The target is a GNAT family acetyltransferase from Gammaproteobacteria.

Target sequence: MPYQPIFELTHNHTLELLALYRKQWWSTSRTLEQTQLCIENSTLCVGIVNEEQQLIGFARVLSDKVFKALIFDVIVDSDYQGQGISTLNLDCIKTHPSLARVQHFELYCLPDMFDFYRKQGFSDEVSGVKLMRLTNPILDNK

Starting nanobody binder, numbered sequentially along the chain: DVQLVESGGGLVQPGGSLRLSCAASESISGSYDMAWYRQGPGEQRELVAVIIPYGVTMYADSVKGRFTISRDNAKNMVYLLMSNLRPEDTAVYYCNRVKRSPWGQGTQVTVSS

Every structure and effect described here is computed rather than measured, with each outcome resting on how a prediction model rates the interface.

## Mutant 1: position 32

The binder's Tyr32, in CDR1, makes no steady contact with the target. Is Tyr32→Asp worth making?

Result: Probably, yes. A gain in binding is predicted, and the mutation is kept. Asp32 has no lasting partner on the target either, so the contacts do not explain the gain.

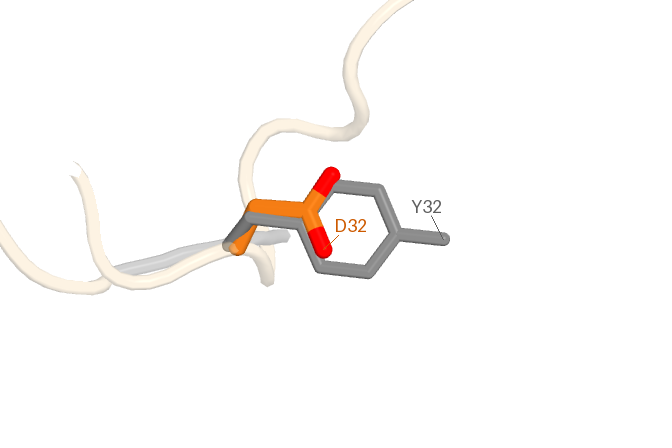
Tyr32→Asp, with the old side chain gray and the new one orange; target residues, blue in close-ups, are too distant to appear here. Throughout, dashed lines are the polar contacts of just the one model drawn; the description keeps to bonds found in a majority of the models.

## Mutant 2: position 33

The binder's Asp33 rests on target Thr95, close to the like charge of target Asp91. Which binds more strongly, Asp33→Tyr or the best design so far?

Result: The best design so far is predicted to bind more strongly. Tyr33 touches both target residues and hydrogen-bonds to Asp91, but binder Ile52 loses its hold on target Asp91, Cys92 and Thr95. The ring may gain its contacts at its neighbour's expense.

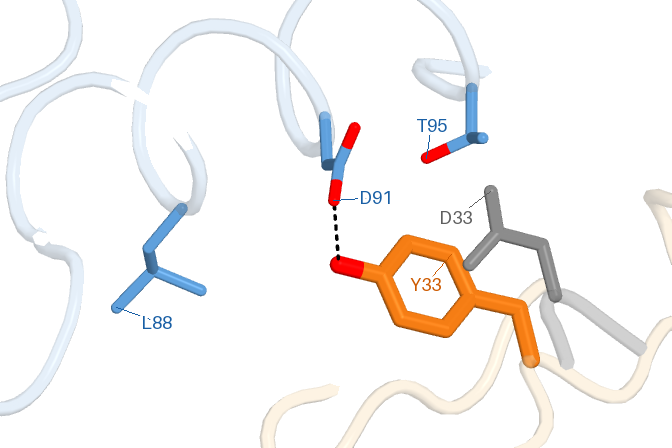
Asp33→Tyr beside target Leu88, Asp91 and Thr95.

## Mutant 3: position 98

In CDR3, the binder's Val98 lies against target Thr95. Does Val98→Leu weaken binding?

Result: Yes, predicted binding falls sharply. The binder cannot be placed reliably, so its new contacts are unknown. Compact valine may fit against this target helix better than a longer side chain does.

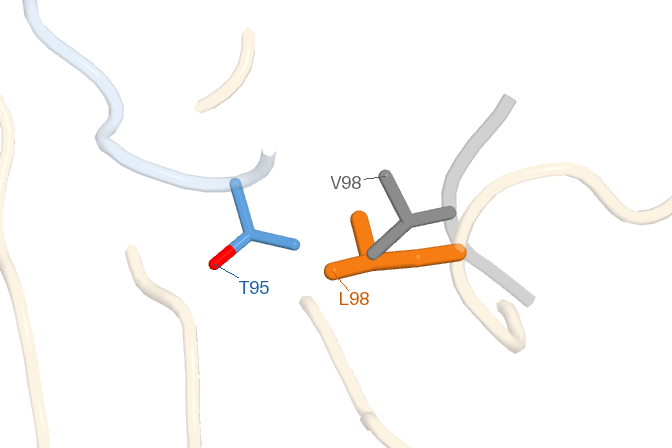
Val98→Leu with target Thr95.

## Mutant 4: positions 33 and 52

The binder's Asp33 touches target Thr95, while its Ile52, in CDR2, covers target Asp91, Cys92 and Thr95. Does Asp33→Ser + Ile52→Val weaken the interaction with the target?

Result: Yes, the modelled interaction is much weaker, and no dependable arrangement emerges. Shrinking both side chains may leave the helix poorly covered, although neither mutation can be blamed alone.

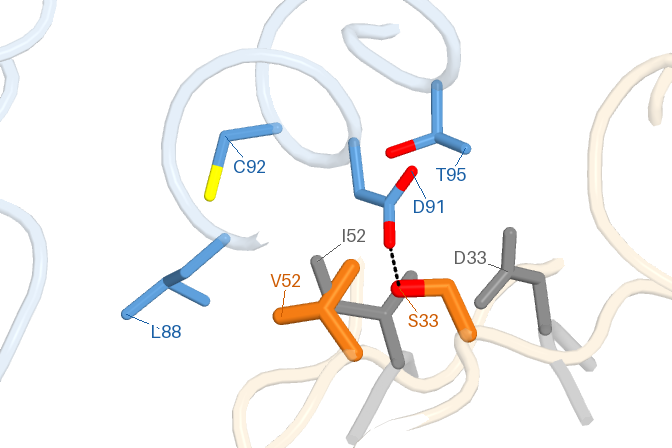
Asp33→Ser + Ile52→Val near target Leu88, Asp91, Cys92 and Thr95.

## Mutant 5: along CDR2

On the binder, Val50 meets target Pro97, Ile52 sits on the helix around target Cys92, and Tyr54 reaches target Met1. Gly55 has no steady partner. Is Val50→Ile + Ile52→Leu + Tyr54→Ala + Gly55→Ser worthwhile?

Result: Probably not; binding is predicted to drop steeply, and the binder's position becomes uncertain. Losing the aromatic ring while reshaping two hydrophobic contacts could spoil the fit, but the effects cannot be separated.

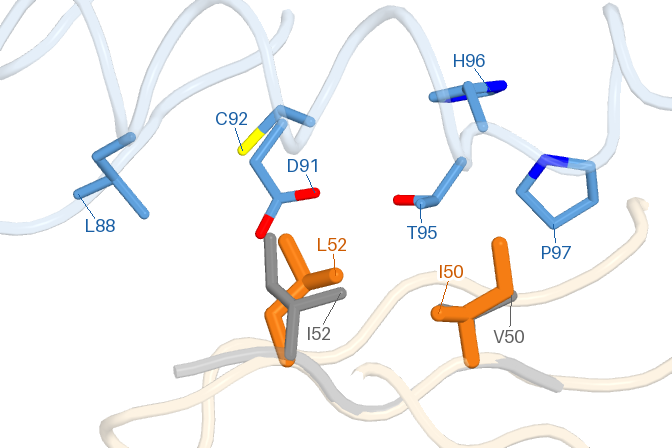
Val50→Ile + Ile52→Leu, with the mutant laid onto the earlier design's pose, near target Asp91, Cys92, Thr95 and Pro97.

## Mutant 6: position 58

The binder's Met58, in CDR2, nestles among target Phe7, Cys92, Thr95, His96 and Pro97. How does Met58→Leu rank against the best design so far?

Result: The mutant is predicted to bind far more weakly, with no trustworthy placement. Methionine's flexible, unbranched chain probably follows this largely nonpolar patch in a way that branched leucine cannot.

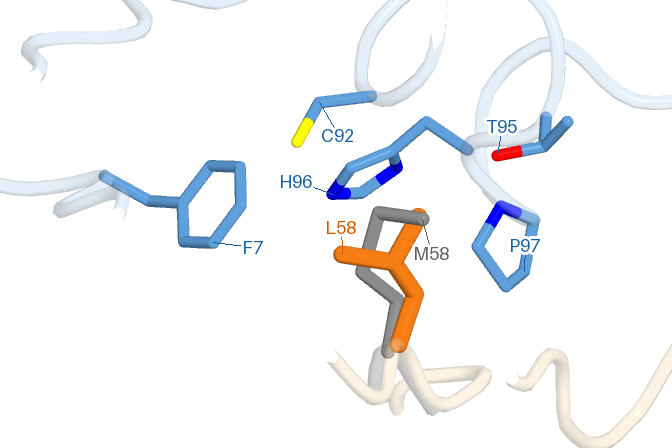
Met58→Leu among target Phe7, Cys92, Thr95, His96 and Pro97.

## Mutant 7: position 53

Pro53, in the binder's CDR2, only grazes target Leu88 and Asp91. Does Pro53→Lys weaken binding?

Result: No, it strengthens predicted binding and is carried forward. Lys53 lies against target Leu88. Its long hydrocarbon stem may suit that leucine and its positive tip the nearby Asp91, while removing proline may also relax the loop.

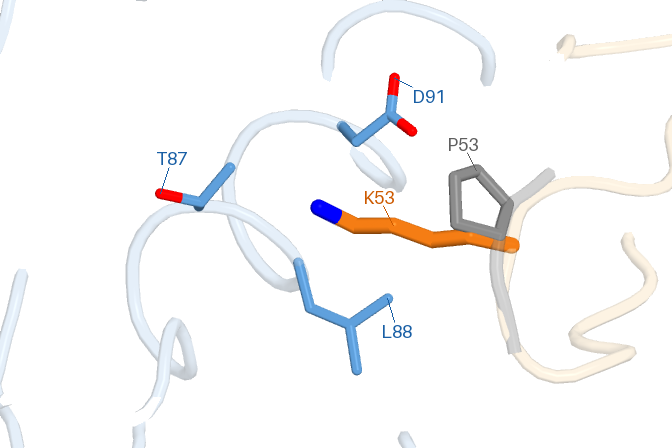
Pro53→Lys beside target Thr87, Leu88 and Asp91.

## Mutant 8: position 54

The binder's Tyr54 now contacts both Met1 and Leu88 of the target. Does Tyr54→Thr loosen the interaction between the two proteins?

Result: Yes, the computed interaction weakens. Thr54 keeps Leu88 but misses Met1. Binder Ile52 also loses target Cys92, and binder Lys53 loses Leu88. Threonine seems too small to replace a ring that may help seat the whole loop.

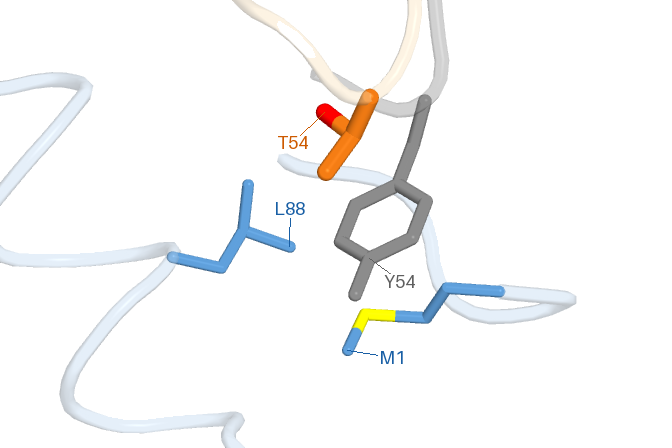
Tyr54→Thr with target Met1 and Leu88.

## Mutant 9: positions 59 and 100

The binder's Tyr59, in CDR2, brushes target His96 and Pro97, and its Arg100, in CDR3, has no stable contact. Is Tyr59→Gly + Arg100→Ser worth trying?

Result: Probably, yes. Stronger binding is expected, and both mutations are kept. Gly59 hardly reaches Pro97, and Ser100 finds no steady partner. Binder Lys53 leaves target Leu88 and, in this design, forms a salt bridge with target Asp91. Contacts at the mutated positions offer no clear explanation.

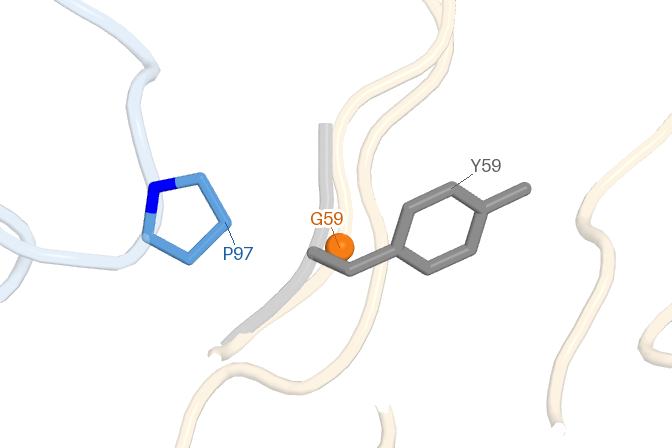
Tyr59→Gly near target Pro97.

## Mutant 10: CDR2 and CDR3

Binder Lys53 pairs with target Asp91, and binder Tyr54 touches target Met1 and Leu88. The binder's Val56 and Val98 rest on target Pro5 and Thr95, respectively. Which binds more tightly, Lys53→Tyr + Tyr54→Met + Val56→Phe + Val98→Phe or the best design so far?

Result: The best design so far, by a wide predicted margin. Met54 retains both partners, Phe56 adds target Phe7, and Phe98 adds target Lys94, but Tyr53 gives up the salt bridge. The binder's framework residues Gln44 and Arg45 lose contacts with target Arg101, its Val50 leaves target Pro97, and its Asp33 comes close to the like charge of Asp91. The added bulk may shift the binder out of its seat.

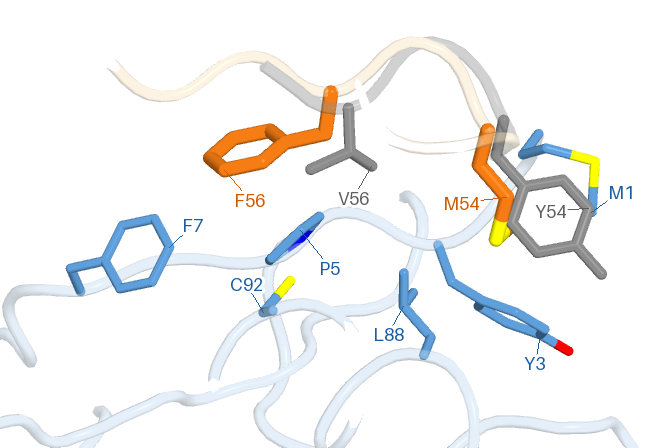
Tyr54→Met + Val56→Phe among target Met1, Pro5, Phe7 and Leu88.

## Mutant 11: position 52

The binder's Ile52 presses against target Asp91, Cys92 and Thr95. Does Ile52→Leu reduce binding?

Result: Yes, it is predicted to. Leu52 touches the same residues, but binder Asp33 loses target Thr95. Since the two side chains are isomers, the position of the branch probably matters to the fit.

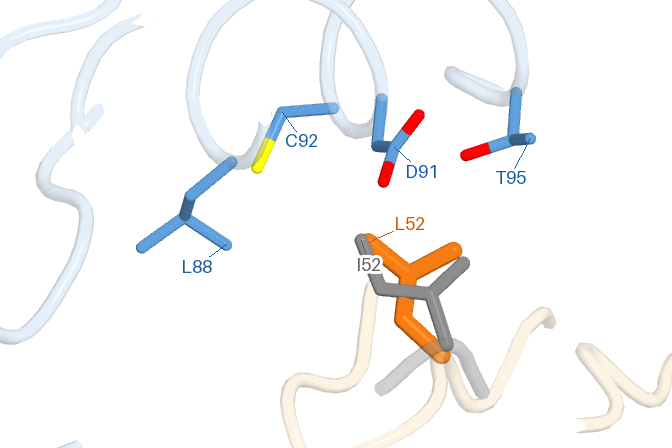
Ile52→Leu against target Leu88, Asp91, Cys92 and Thr95.

## Mutant 12: positions 59 and 98

The binder's Gly59 skims target Pro97, and its Val98 contacts target Thr95. Does Gly59→Trp + Val98→Leu weaken the interaction?

Result: Yes, the modelled interaction is weaker. Trp59 only brushes target His96 and Pro97, while Leu98 stays on Thr95. Binder Lys53 regains target Leu88, but binder Asp33 loses Thr95. Leu98 is a plausible cause given mutant 3, although tryptophan may contribute.

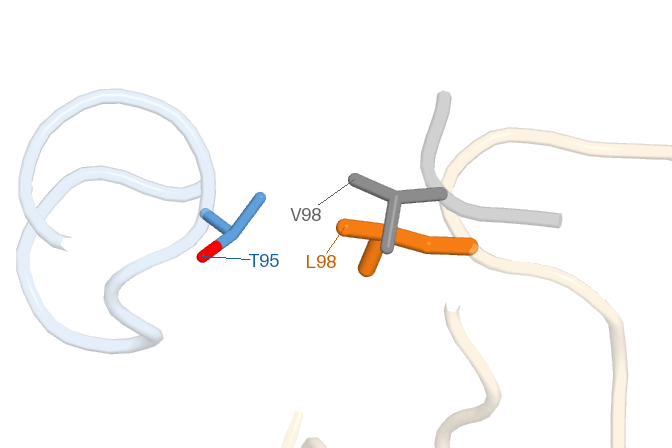
Val98→Leu beside target Thr95.

## Mutant 13: CDR1 and position 59

The binder's Ile28 and Gly30 have no steady contacts, its Asp33 rests on target Thr95, and its Gly59 scarcely meets target Pro97. Is Ile28→Leu + Gly30→Asp + Asp33→Arg + Gly59→Tyr worth making?

Result: Probably, yes. Binding is predicted to improve, and all four mutations are kept. Arg33 lies against target Asp91 and Thr95 and takes over the Asp91 salt bridge from binder Lys53, though it also approaches the target's positive Lys94. Leu28 and Asp30 have no lasting partners, and the restored Tyr59 remains marginal. Reversing the charge beside Asp91 is a likely reason for the gain, but no mutant isolates it.

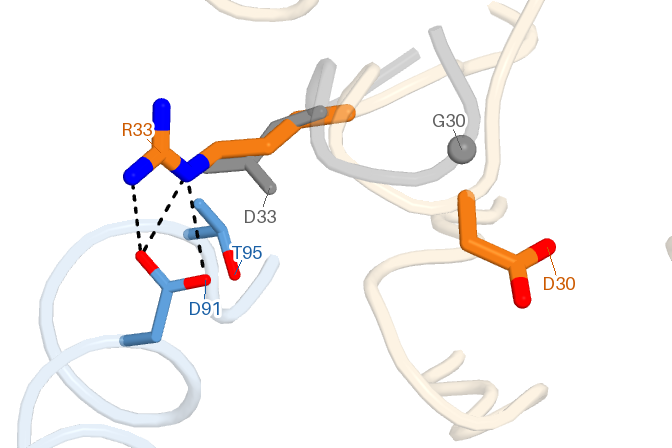
Gly30→Asp + Asp33→Arg with target Asp91 and Thr95.

## Mutant 14: leucine at position 54

The binder's Tyr54 still spans target Met1 and Leu88. How does Tyr54→Leu compare with the best design so far?

Result: The best design so far has the stronger predicted binding. Leu54 retains both partners, and binder Lys53 even gains Leu88, so the contacts alone do not account for the loss. A flat ring may simply cover this surface better.

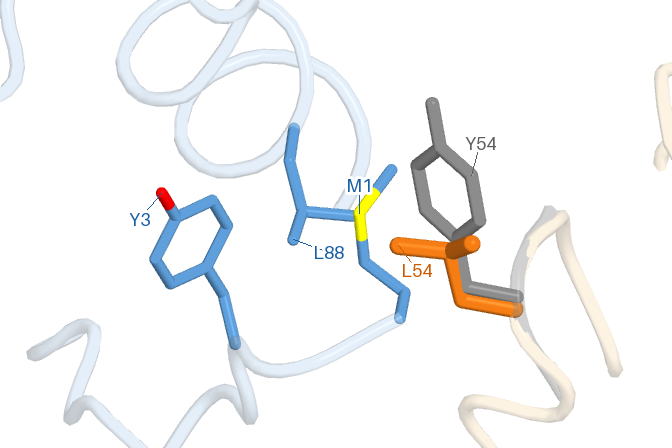
Tyr54→Leu near target Met1, Tyr3 and Leu88.

## Mutant 15: valine at position 54

Tyr54→Val puts a short, branched side chain where the binder's ring meets target Met1 and Leu88. Does it weaken binding?

Result: Yes, a large loss is predicted. Val54 makes no steady contact, binder Arg33 loses its packing against target Asp91, and binder Ile52 leaves target Thr95. Valine probably lacks the reach to hold this edge of the interface in place.

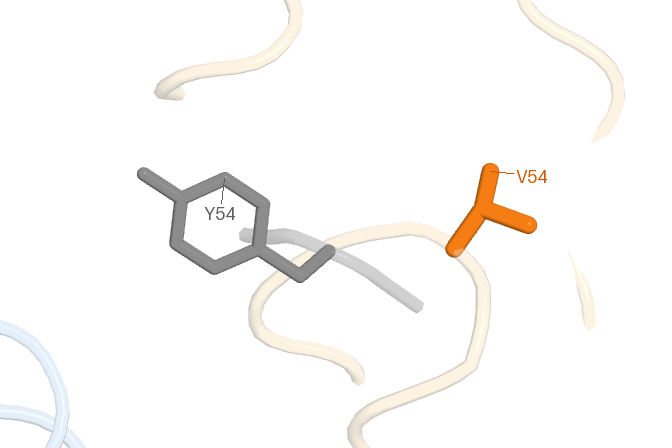
Tyr54→Val, with the old binder laid onto the new pose and no target residue near enough to draw.

## Mutant 16: CDR1 and CDR2

Binder Arg33 pairs with target Asp91 and touches Thr95. In the binder's CDR2, Lys53 grazes target Leu88, Tyr54 covers target Met1 and Leu88, and Val56 meets target Pro5. Does Arg33→Gly + Lys53→Arg + Tyr54→Asp + Val56→Leu weaken the interaction?

Result: Yes, the computed interaction is far weaker, and the binder has no reliable position. Removing the salt bridge and placing a charge against nonpolar residues are both plausible causes, though their shares are unknown.

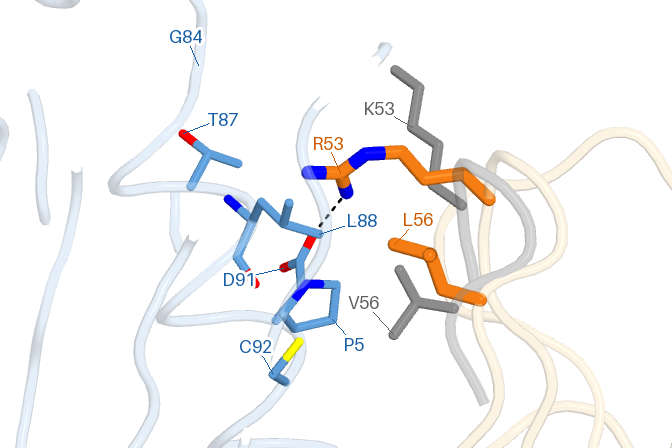
Lys53→Arg + Val56→Leu near target Pro5, Leu88, Asp91 and Cys92.

## What the predictions favor

The best design overall is mutant 13, predicted to bind far better than the starting nanobody and with a confidently modelled interface. It carries Ile28→Leu + Gly30→Asp + Tyr32→Asp + Asp33→Arg + Pro53→Lys + Arg100→Ser.

Final sequence: DVQLVESGGGLVQPGGSLRLSCAASESLSDSDRMAWYRQGPGEQRELVAVIIKYGVTMYADSVKGRFTISRDNAKNMVYLLMSNLRPEDTAVYYCNRVKSSPWGQGTQVTVSS

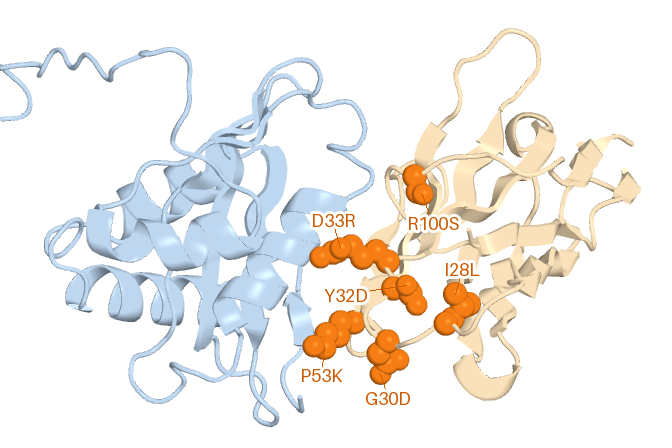
The final complex, with the target pale blue, the binder pale orange and side chains that differ from the start as orange spheres.

The predictions favor a binder that fits closely over the target's surface from Leu88 to Pro97. On the binder, that means flexible methionine at 58, isoleucine at 52, compact valine at 98 and a tyrosine ring at 54 reaching target Met1 and Leu88. A positive side chain near target Asp91 also appears helpful, and Arg33 supplies that salt bridge in the final design.

Around this core, binder Val50 and Leu47 meet target Pro97, binder Val56 meets target Pro5, and binder Lys99 hydrogen-bonds to the backbone of target Lys94. The framework's Gln44 and Arg45 hydrogen-bond to target Arg101. None of these is mutated alone, so their preferences are less certain.

The predictions argue against smaller, nonaromatic residues at 54, against leucine at 52, 58 or 98, and against adding several bulky rings at once. On this target, even a conservative swap can lower predicted binding, and a new contact may come at the cost of existing ones.